Designing a minibinder against an Asp/Glu racemase

The site on this Asp/Glu racemase poses a problem of mixed chemistry. A helical stretch and the loops beside it present aromatic and small nonpolar side chains among glutamates, arginines and a lysine. A binder has to cover the nonpolar surface without stranding charged groups away from water or a partner.

The target sequence is MMAARRRIGVMVPSTNTTCEADFQLVLPRSYTVHGQRLWLTNDALGEEGMLRMNGEIESGARYLATANVDAISYGCTTGSFFKGPGWDREMIDLIEHTAGVPAVATSPSVVEALRCFGAKRISVATPYPEWNNVRLRAYLEAQGFEVLNLEAEPTAAKSGNQGINDQDPSVVVEFASRACRPDADALLCSCTAWRSVEAVEEIERRIGKPVVSSNQASIWMTLRRLGHTEPITGFGRLLRSLTPAPVAA

The starting design, a 68-residue helical minibinder, is MKAKDLGLNHEEAKEAFYAAMNEYFYHYYKNGGEPNEESEKAKEFAEQALELLSDEDKKEQKKFLKSV

All structures here are modelled, and every effect on binding is a computed judgment of the predicted interface, with nothing measured. At the start, the binder's first helix lies along the target from E130 to A142 and reaches the loop around F82, while its third helix meets target W131 and G46. Each round makes substitutions in the binder and compares the result with the parent sequence, the best design up to that point.

Round 1 makes N22->Y in the first helix, where the asparagine hydrogen bonds to target E141. The variant is predicted to bind more tightly and becomes the parent sequence. Tyrosine keeps a hydrogen bond to E141 and also lies against target R137 and A138, although binder Y28 loses a hydrogen bond to target K83. The ring probably helps by covering surface that asparagine is too short to reach.

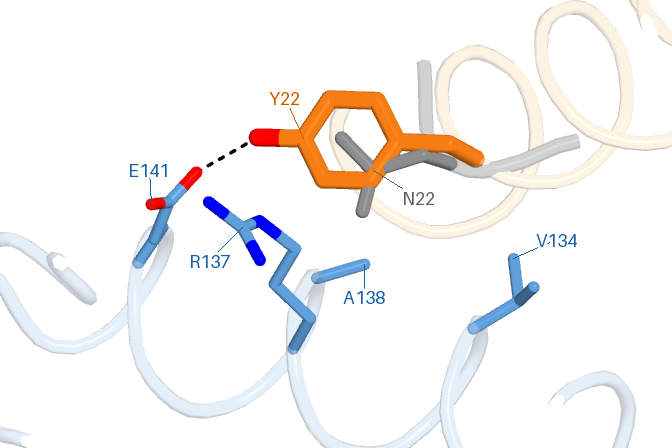
N22->Y beside target V134, R137, A138 and E141, with the old side chain in gray, the new one in orange and target residues in blue. The close-ups each come from a single predicted structure, whose polar contacts are dashed; a bond that most other predictions lack is treated as absent in the text.

Round 2 tries F25->A, one helical turn along, where phenylalanine rests on target V134 and R135. The substitution is predicted to be strongly deleterious. Alanine only grazes target R135 and A138, and binder Y29 loses its contact with R135. Removing the ring likely leaves a gap in the middle of the interface.

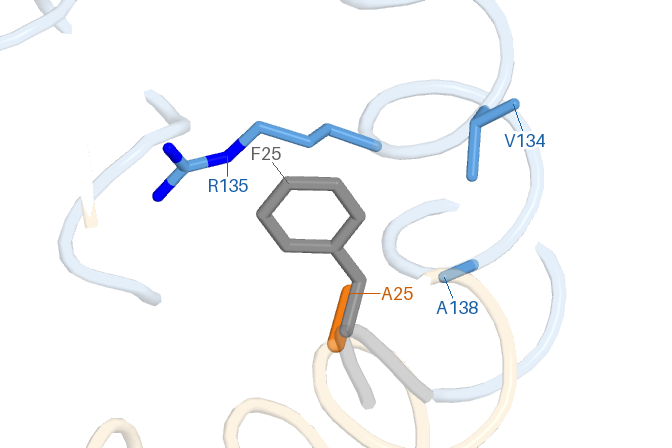
F25->A with target V134, R135 and A138.

Round 3 combines M21->Q + Y22->F + F25->L. M21 brushes target V134, Y22 meets R137, A138 and E141, and F25 covers V134 and R135. Together they are predicted to be neutral, and the parent sequence stays. Q21 still brushes V134, F22 keeps R137 and A138 without the E141 hydrogen bond, and L25 keeps R135. Leucine seems to supply bulk that alanine lacks, though a new backbone hydrogen bond between binder F64 and target E47 could be masking losses.

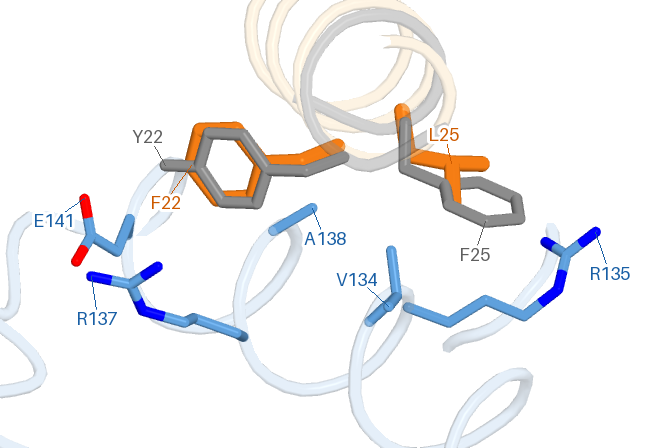
Y22->F + F25->L with target V134, R135, R137, A138 and E141.

Round 4 makes Y28->F. In the parent sequence, this tyrosine leans on target K83 and hydrogen bonds to its backbone. By the model, the variant is about as likely to bind, and it is not adopted. Phenylalanine keeps the contact with K83 and gives up the hydrogen bond, which suggests that the hydroxyl adds little.

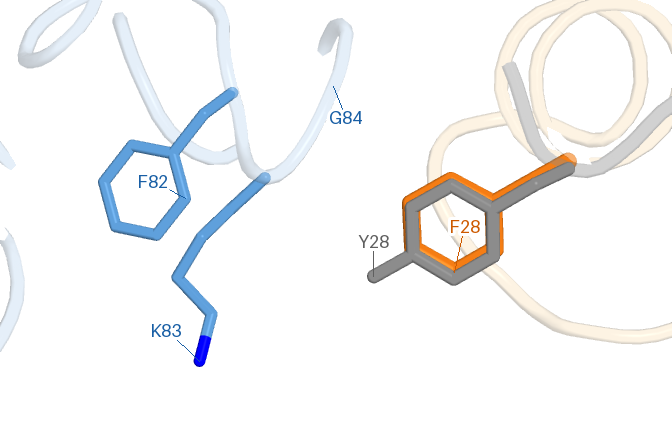
Y28->F with target F82, K83 and G84.

Round 5 brings Y28->D + Y29->V + S67->W. Y28 lies on target K83, while Y29 sits among F81, F82, G84, P85, R135, A138 and Y139 and hydrogen bonds to the F82 backbone. S67, in the third helix, touches target G46 and hydrogen bonds to R135. The combination underperforms in silico. D28 hardly reaches K83, W67 only skims target E47, and V29 contacts P85, Y139 and A142, short of the target's two phenylalanines. Emptying that pocket is a plausible cause, but all three positions give up contacts.

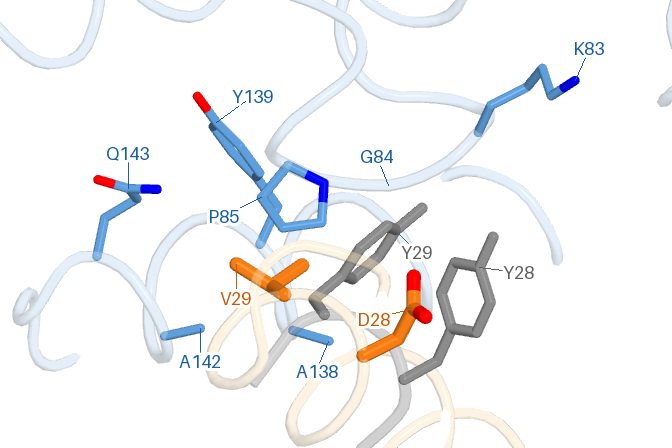
Y29->V + Y28->D with target K83, G84, P85, Y139 and A142.

Round 6 tests F25->Y on the ring that covers target V134 and R135. Predicted binding is essentially unchanged, so phenylalanine stays. Tyrosine lies against R135 and hydrogen bonds to it, but loses the V134 contact. The polar gain may simply offset the nonpolar loss.

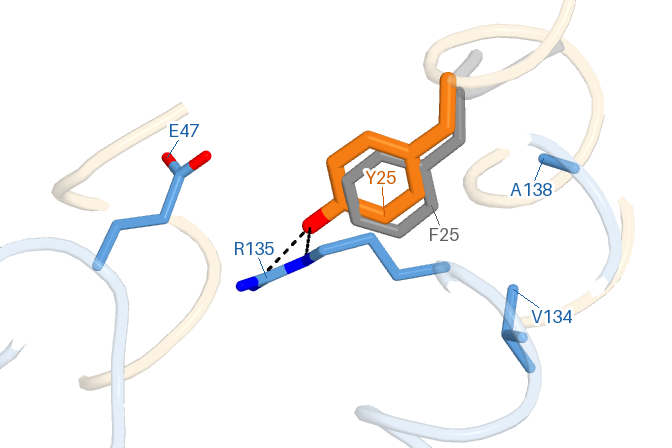
F25->Y with target E47, V134, R135 and A138.

Round 7 makes Y29->F, removing the hydroxyl from the residue that fills the pocket by target F81 and Y139 and bonds to the F82 backbone. The substitution is predicted to be neutral and is not carried forward. Phenylalanine loses the hydrogen bond and the P85 contact but keeps the rest of the pocket. The fit of the ring appears to matter more than the hydrogen bond.

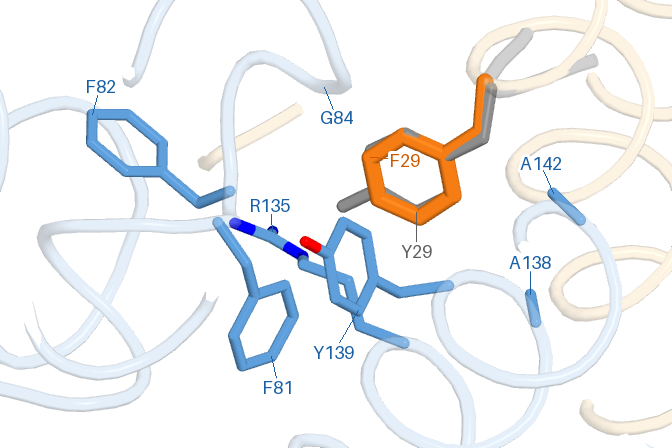
Y29->F with target F81, F82, G84, R135, A138 and Y139.

Round 8 joins Y26->H + Y29->F + G33->K. Y26 rests on target E141 and A142, Y29 occupies its pocket, and G33, in a binder loop, lightly touches target K83, G84 and P85. This design is predicted to bind more weakly, and it docks differently. H26 now meets target R135, F29 moves to R137, A138 and E141, and K33 sits near the like charge of R137. Since Y29->F alone is neutral, the other substitutions or the combination probably cause the shift.

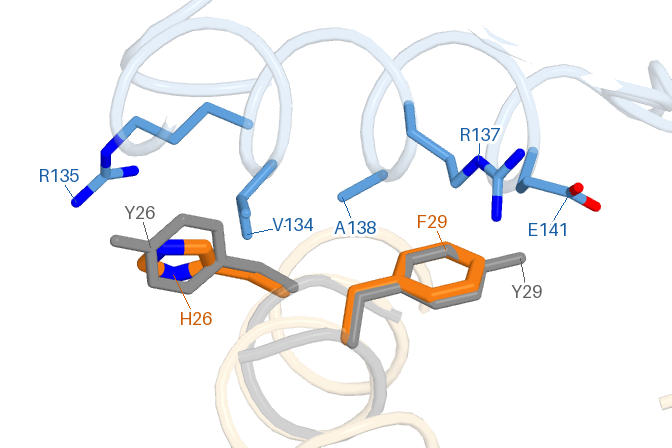
Y29->F + Y26->H with target V134, R135, R137, A138 and E141, the old binder overlaid on the new pose.

Round 9 pairs Y22->L + F64->L. Y22 covers target R137 and A138 and bonds to E141, and F64, in the third helix, lies against W131. The model rates the pair less likely to bind. L22 touches target V134, R137 and A138 but cannot hydrogen bond to E141, and L64 trades W131 for V134. Flat rings may suit these surfaces better than branched side chains, though the two effects cannot be separated.

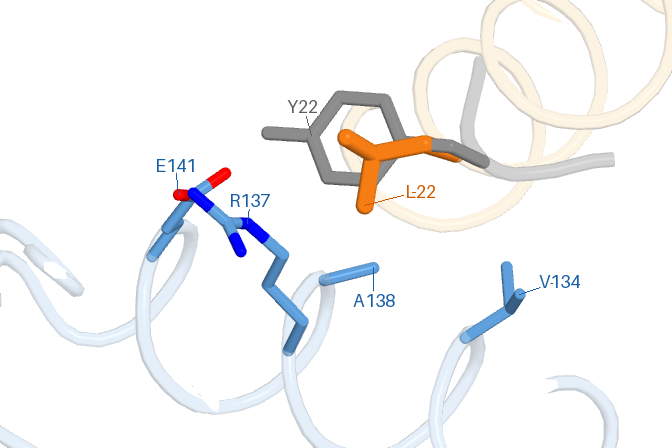
Y22->L with target V134, R137, A138 and E141.

Round 10 makes M21->F + K30->R + E60->I. The old residues make only glancing contacts, with target V134, A142 and W131 respectively. The set is predicted to be deleterious. F21 settles on V134 and R30 on A142, while I60 has no lasting contact and binder F25 loses V134. The new ring may be competing with F25 for the same surface, but the contacts give no clear explanation.

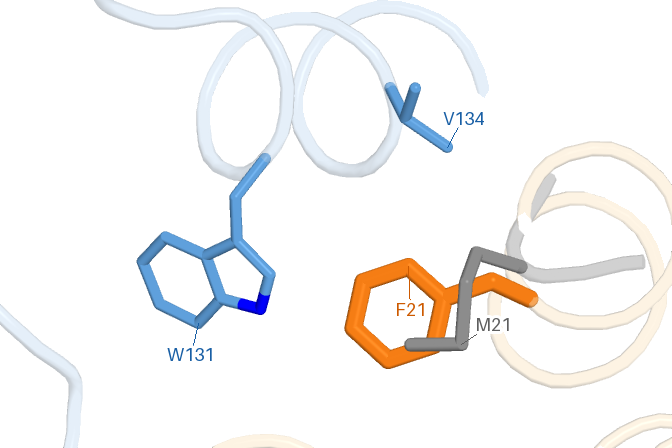
M21->F with target W131 and V134.

Round 11 tries Y26->N + G33->D + S67->N. Y26 covers target E141 and A142, G33 skims K83 to P85, and S67 touches G46 and bonds to R135. The variant is predicted to bind much more weakly. N26 only grazes target A138 and E141, N67 shifts to E47 and L51, and binder F25 loses V134. D33 meets target G84 and hydrogen bonds to the G86 backbone, and binder K66 gains a salt bridge to target E48. These polar gains apparently cannot offset the losses, possibly because they are paid for by stripping away water.

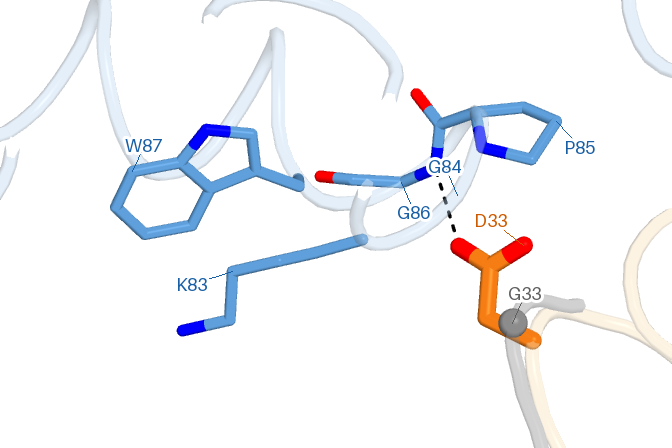
G33->D with target K83, G84, P85, G86 and W87.

Round 12 combines Y29->A + G33->V + F64->A. Y29 fills the pocket by target F82, G33 lies near the same loop, and F64 rests on W131. The design underperforms badly in silico. The model cannot place it on the target with confidence, so no new contacts can be read. Removing rings at two separate parts of the interface is a likely cause, and valine may also strain a loop built around glycine.

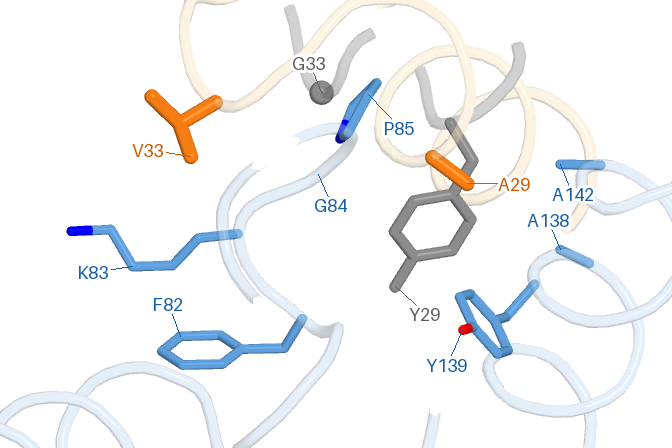
Y29->A + G33->V with target F82, K83, G84, P85 and Y139.

Round 13 makes E23->V + Q61->H + F64->H. E23 has no lasting target contact, Q61 brushes target W131, and F64 lies against it. The combination is predicted to be beneficial and becomes the parent sequence. H64 keeps a ring on W131, while V23 and H61 make no sustained contact. Binder M21 now reaches target W131 and V134, as F25 loses V134 and Y29 loses its packing against R135. A slight reseating of the helices could explain the gain, which cannot be assigned to any one substitution.

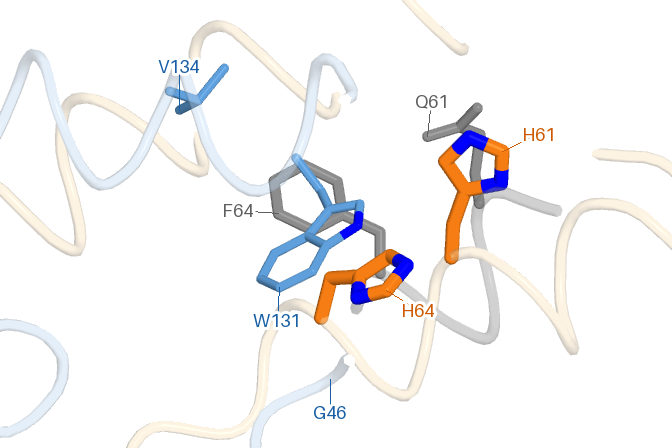
F64->H + Q61->H with target G46, W131 and V134.

Round 14 brings Y18->R + Y26->L + Y29->W. Y18 covers target E130, W131 and V134, Y26 covers E141 and A142, and Y29 sits in its pocket, hydrogen bonded to the F82 backbone and R135. By the model, this variant is far less likely to bind, and no reliable docking emerges. Tryptophan may be too large for the pocket, but tyrosines are replaced along the whole binding helix, and any of the changes could be responsible.

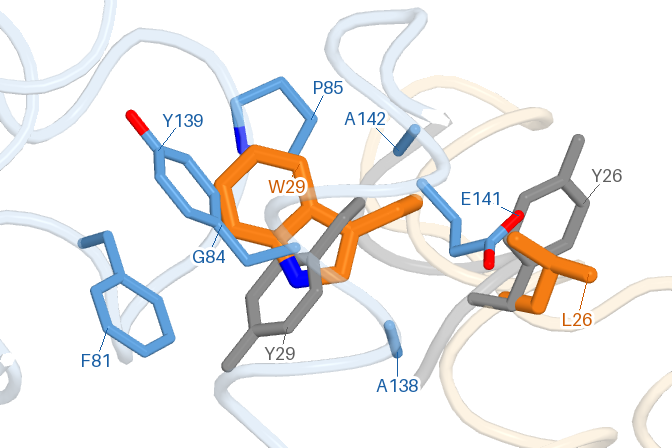
Y29->W + Y26->L with target F81, G84, Y139, E141 and A142.

Round 15 pairs F25->V + Y29->V, replacing the ring on target R135 and the ring that reaches F81 and F82. The pair is predicted to be strongly deleterious. V25 touches target R135 and A138, and V29 again manages only P85, Y139 and A142. Binder S67 gains a hydrogen bond to R135, while K30 loses A142. Nonpolar character alone seems insufficient, since valine is short and also less comfortable in a helix.

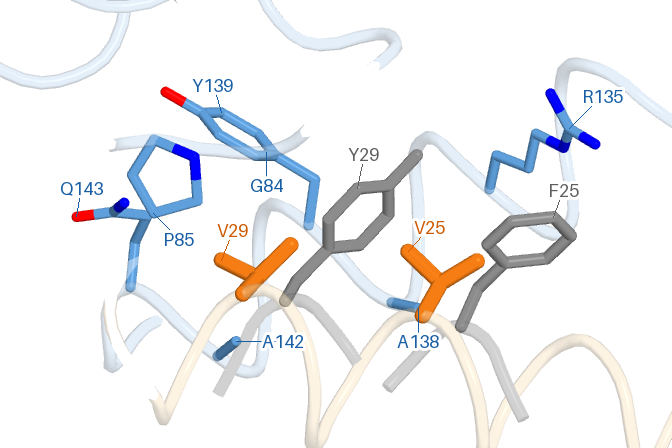
Y29->V + F25->V with target G84, P85, R135, A138, Y139 and A142.

Round 16 makes F25->Y + K30->A, where F25 lies on target R135 and K30 on A142. Binding is predicted to be far weaker. Y25 contacts target V134 and R135 and hydrogen bonds to the latter, A30 scarcely reaches A142, and binder M21 loses W131 and V134. The earlier neutral result for F25->Y casts suspicion on losing the long lysine side chain. The parent sequence has since changed, however, so the tyrosine may also fit differently.

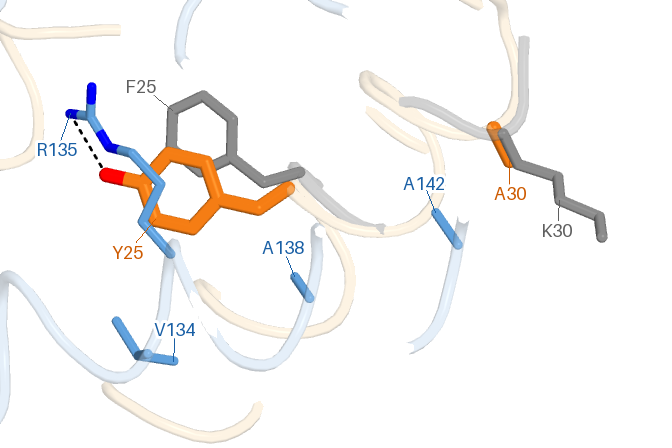
F25->Y + K30->A with target V134, R135, A138 and A142.

Round 17 tries E40->L + L53->M, in the binder's second helix and a loop, where neither residue has a lasting target contact. The variant outperforms the parent sequence in silico and replaces it. The new residues also stay off the target. Elsewhere, binder F17 and F25 gain contact with target W131 and Y22 lies closer against E141, while M21 loses V134 and V68 loses a backbone hydrogen bond to E47. The effect is presumably indirect, perhaps through how the binder's helices sit against each other.

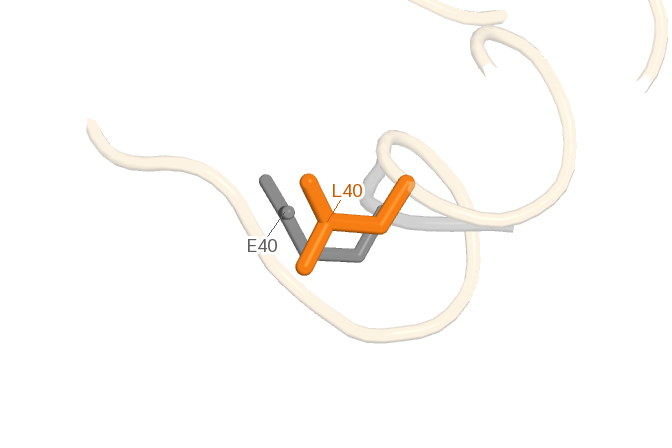
E40->L, with no target residue near enough to be drawn.

The best design overall carries N22->Y + E23->V + E40->L + L53->M + Q61->H + F64->H. It is predicted to bind much more tightly than the starting design, with a confidently modelled interface.

Its sequence is MKAKDLGLNHEEAKEAFYAAMYVYFYHYYKNGGEPNEESLKAKEFAEQALELMSDEDKKEHKKHLKSV

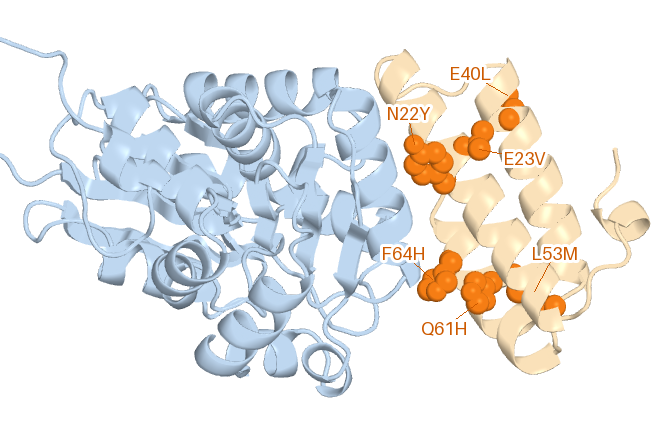
The final complex, with the target in pale blue, the binder in pale orange and the side chains that differ from the start as orange spheres.

For this target, the predictions favor a helix that lays a row of large, mostly aromatic side chains along the site. Binder position 29 suits tyrosine or phenylalanine in the pocket lined by target F81, F82, G84, A138 and Y139. Position 25 needs bulk over target R135, with phenylalanine the safest choice. Position 22 favors tyrosine, which spans target R137 and A138 and bonds to E141. At position 28, either tyrosine or phenylalanine serves against target K83.

Target W131 is the other focus, surrounded in the final model by binder F17, Y18, M21, F25, H64 and V68. Keeping Y18, a ring at 64, Y26 and K30 over target A142, G33 in the loop and a small S67 beside target G46 is prudent, although the evidence for each comes from combined substitutions. The predictions argue against shrinking the central rings to alanine or valine, replacing several rings at once, or giving up packing for extra polar contacts. They also suggest that positions away from the target deserve attention, since these may adjust how the binding face sits.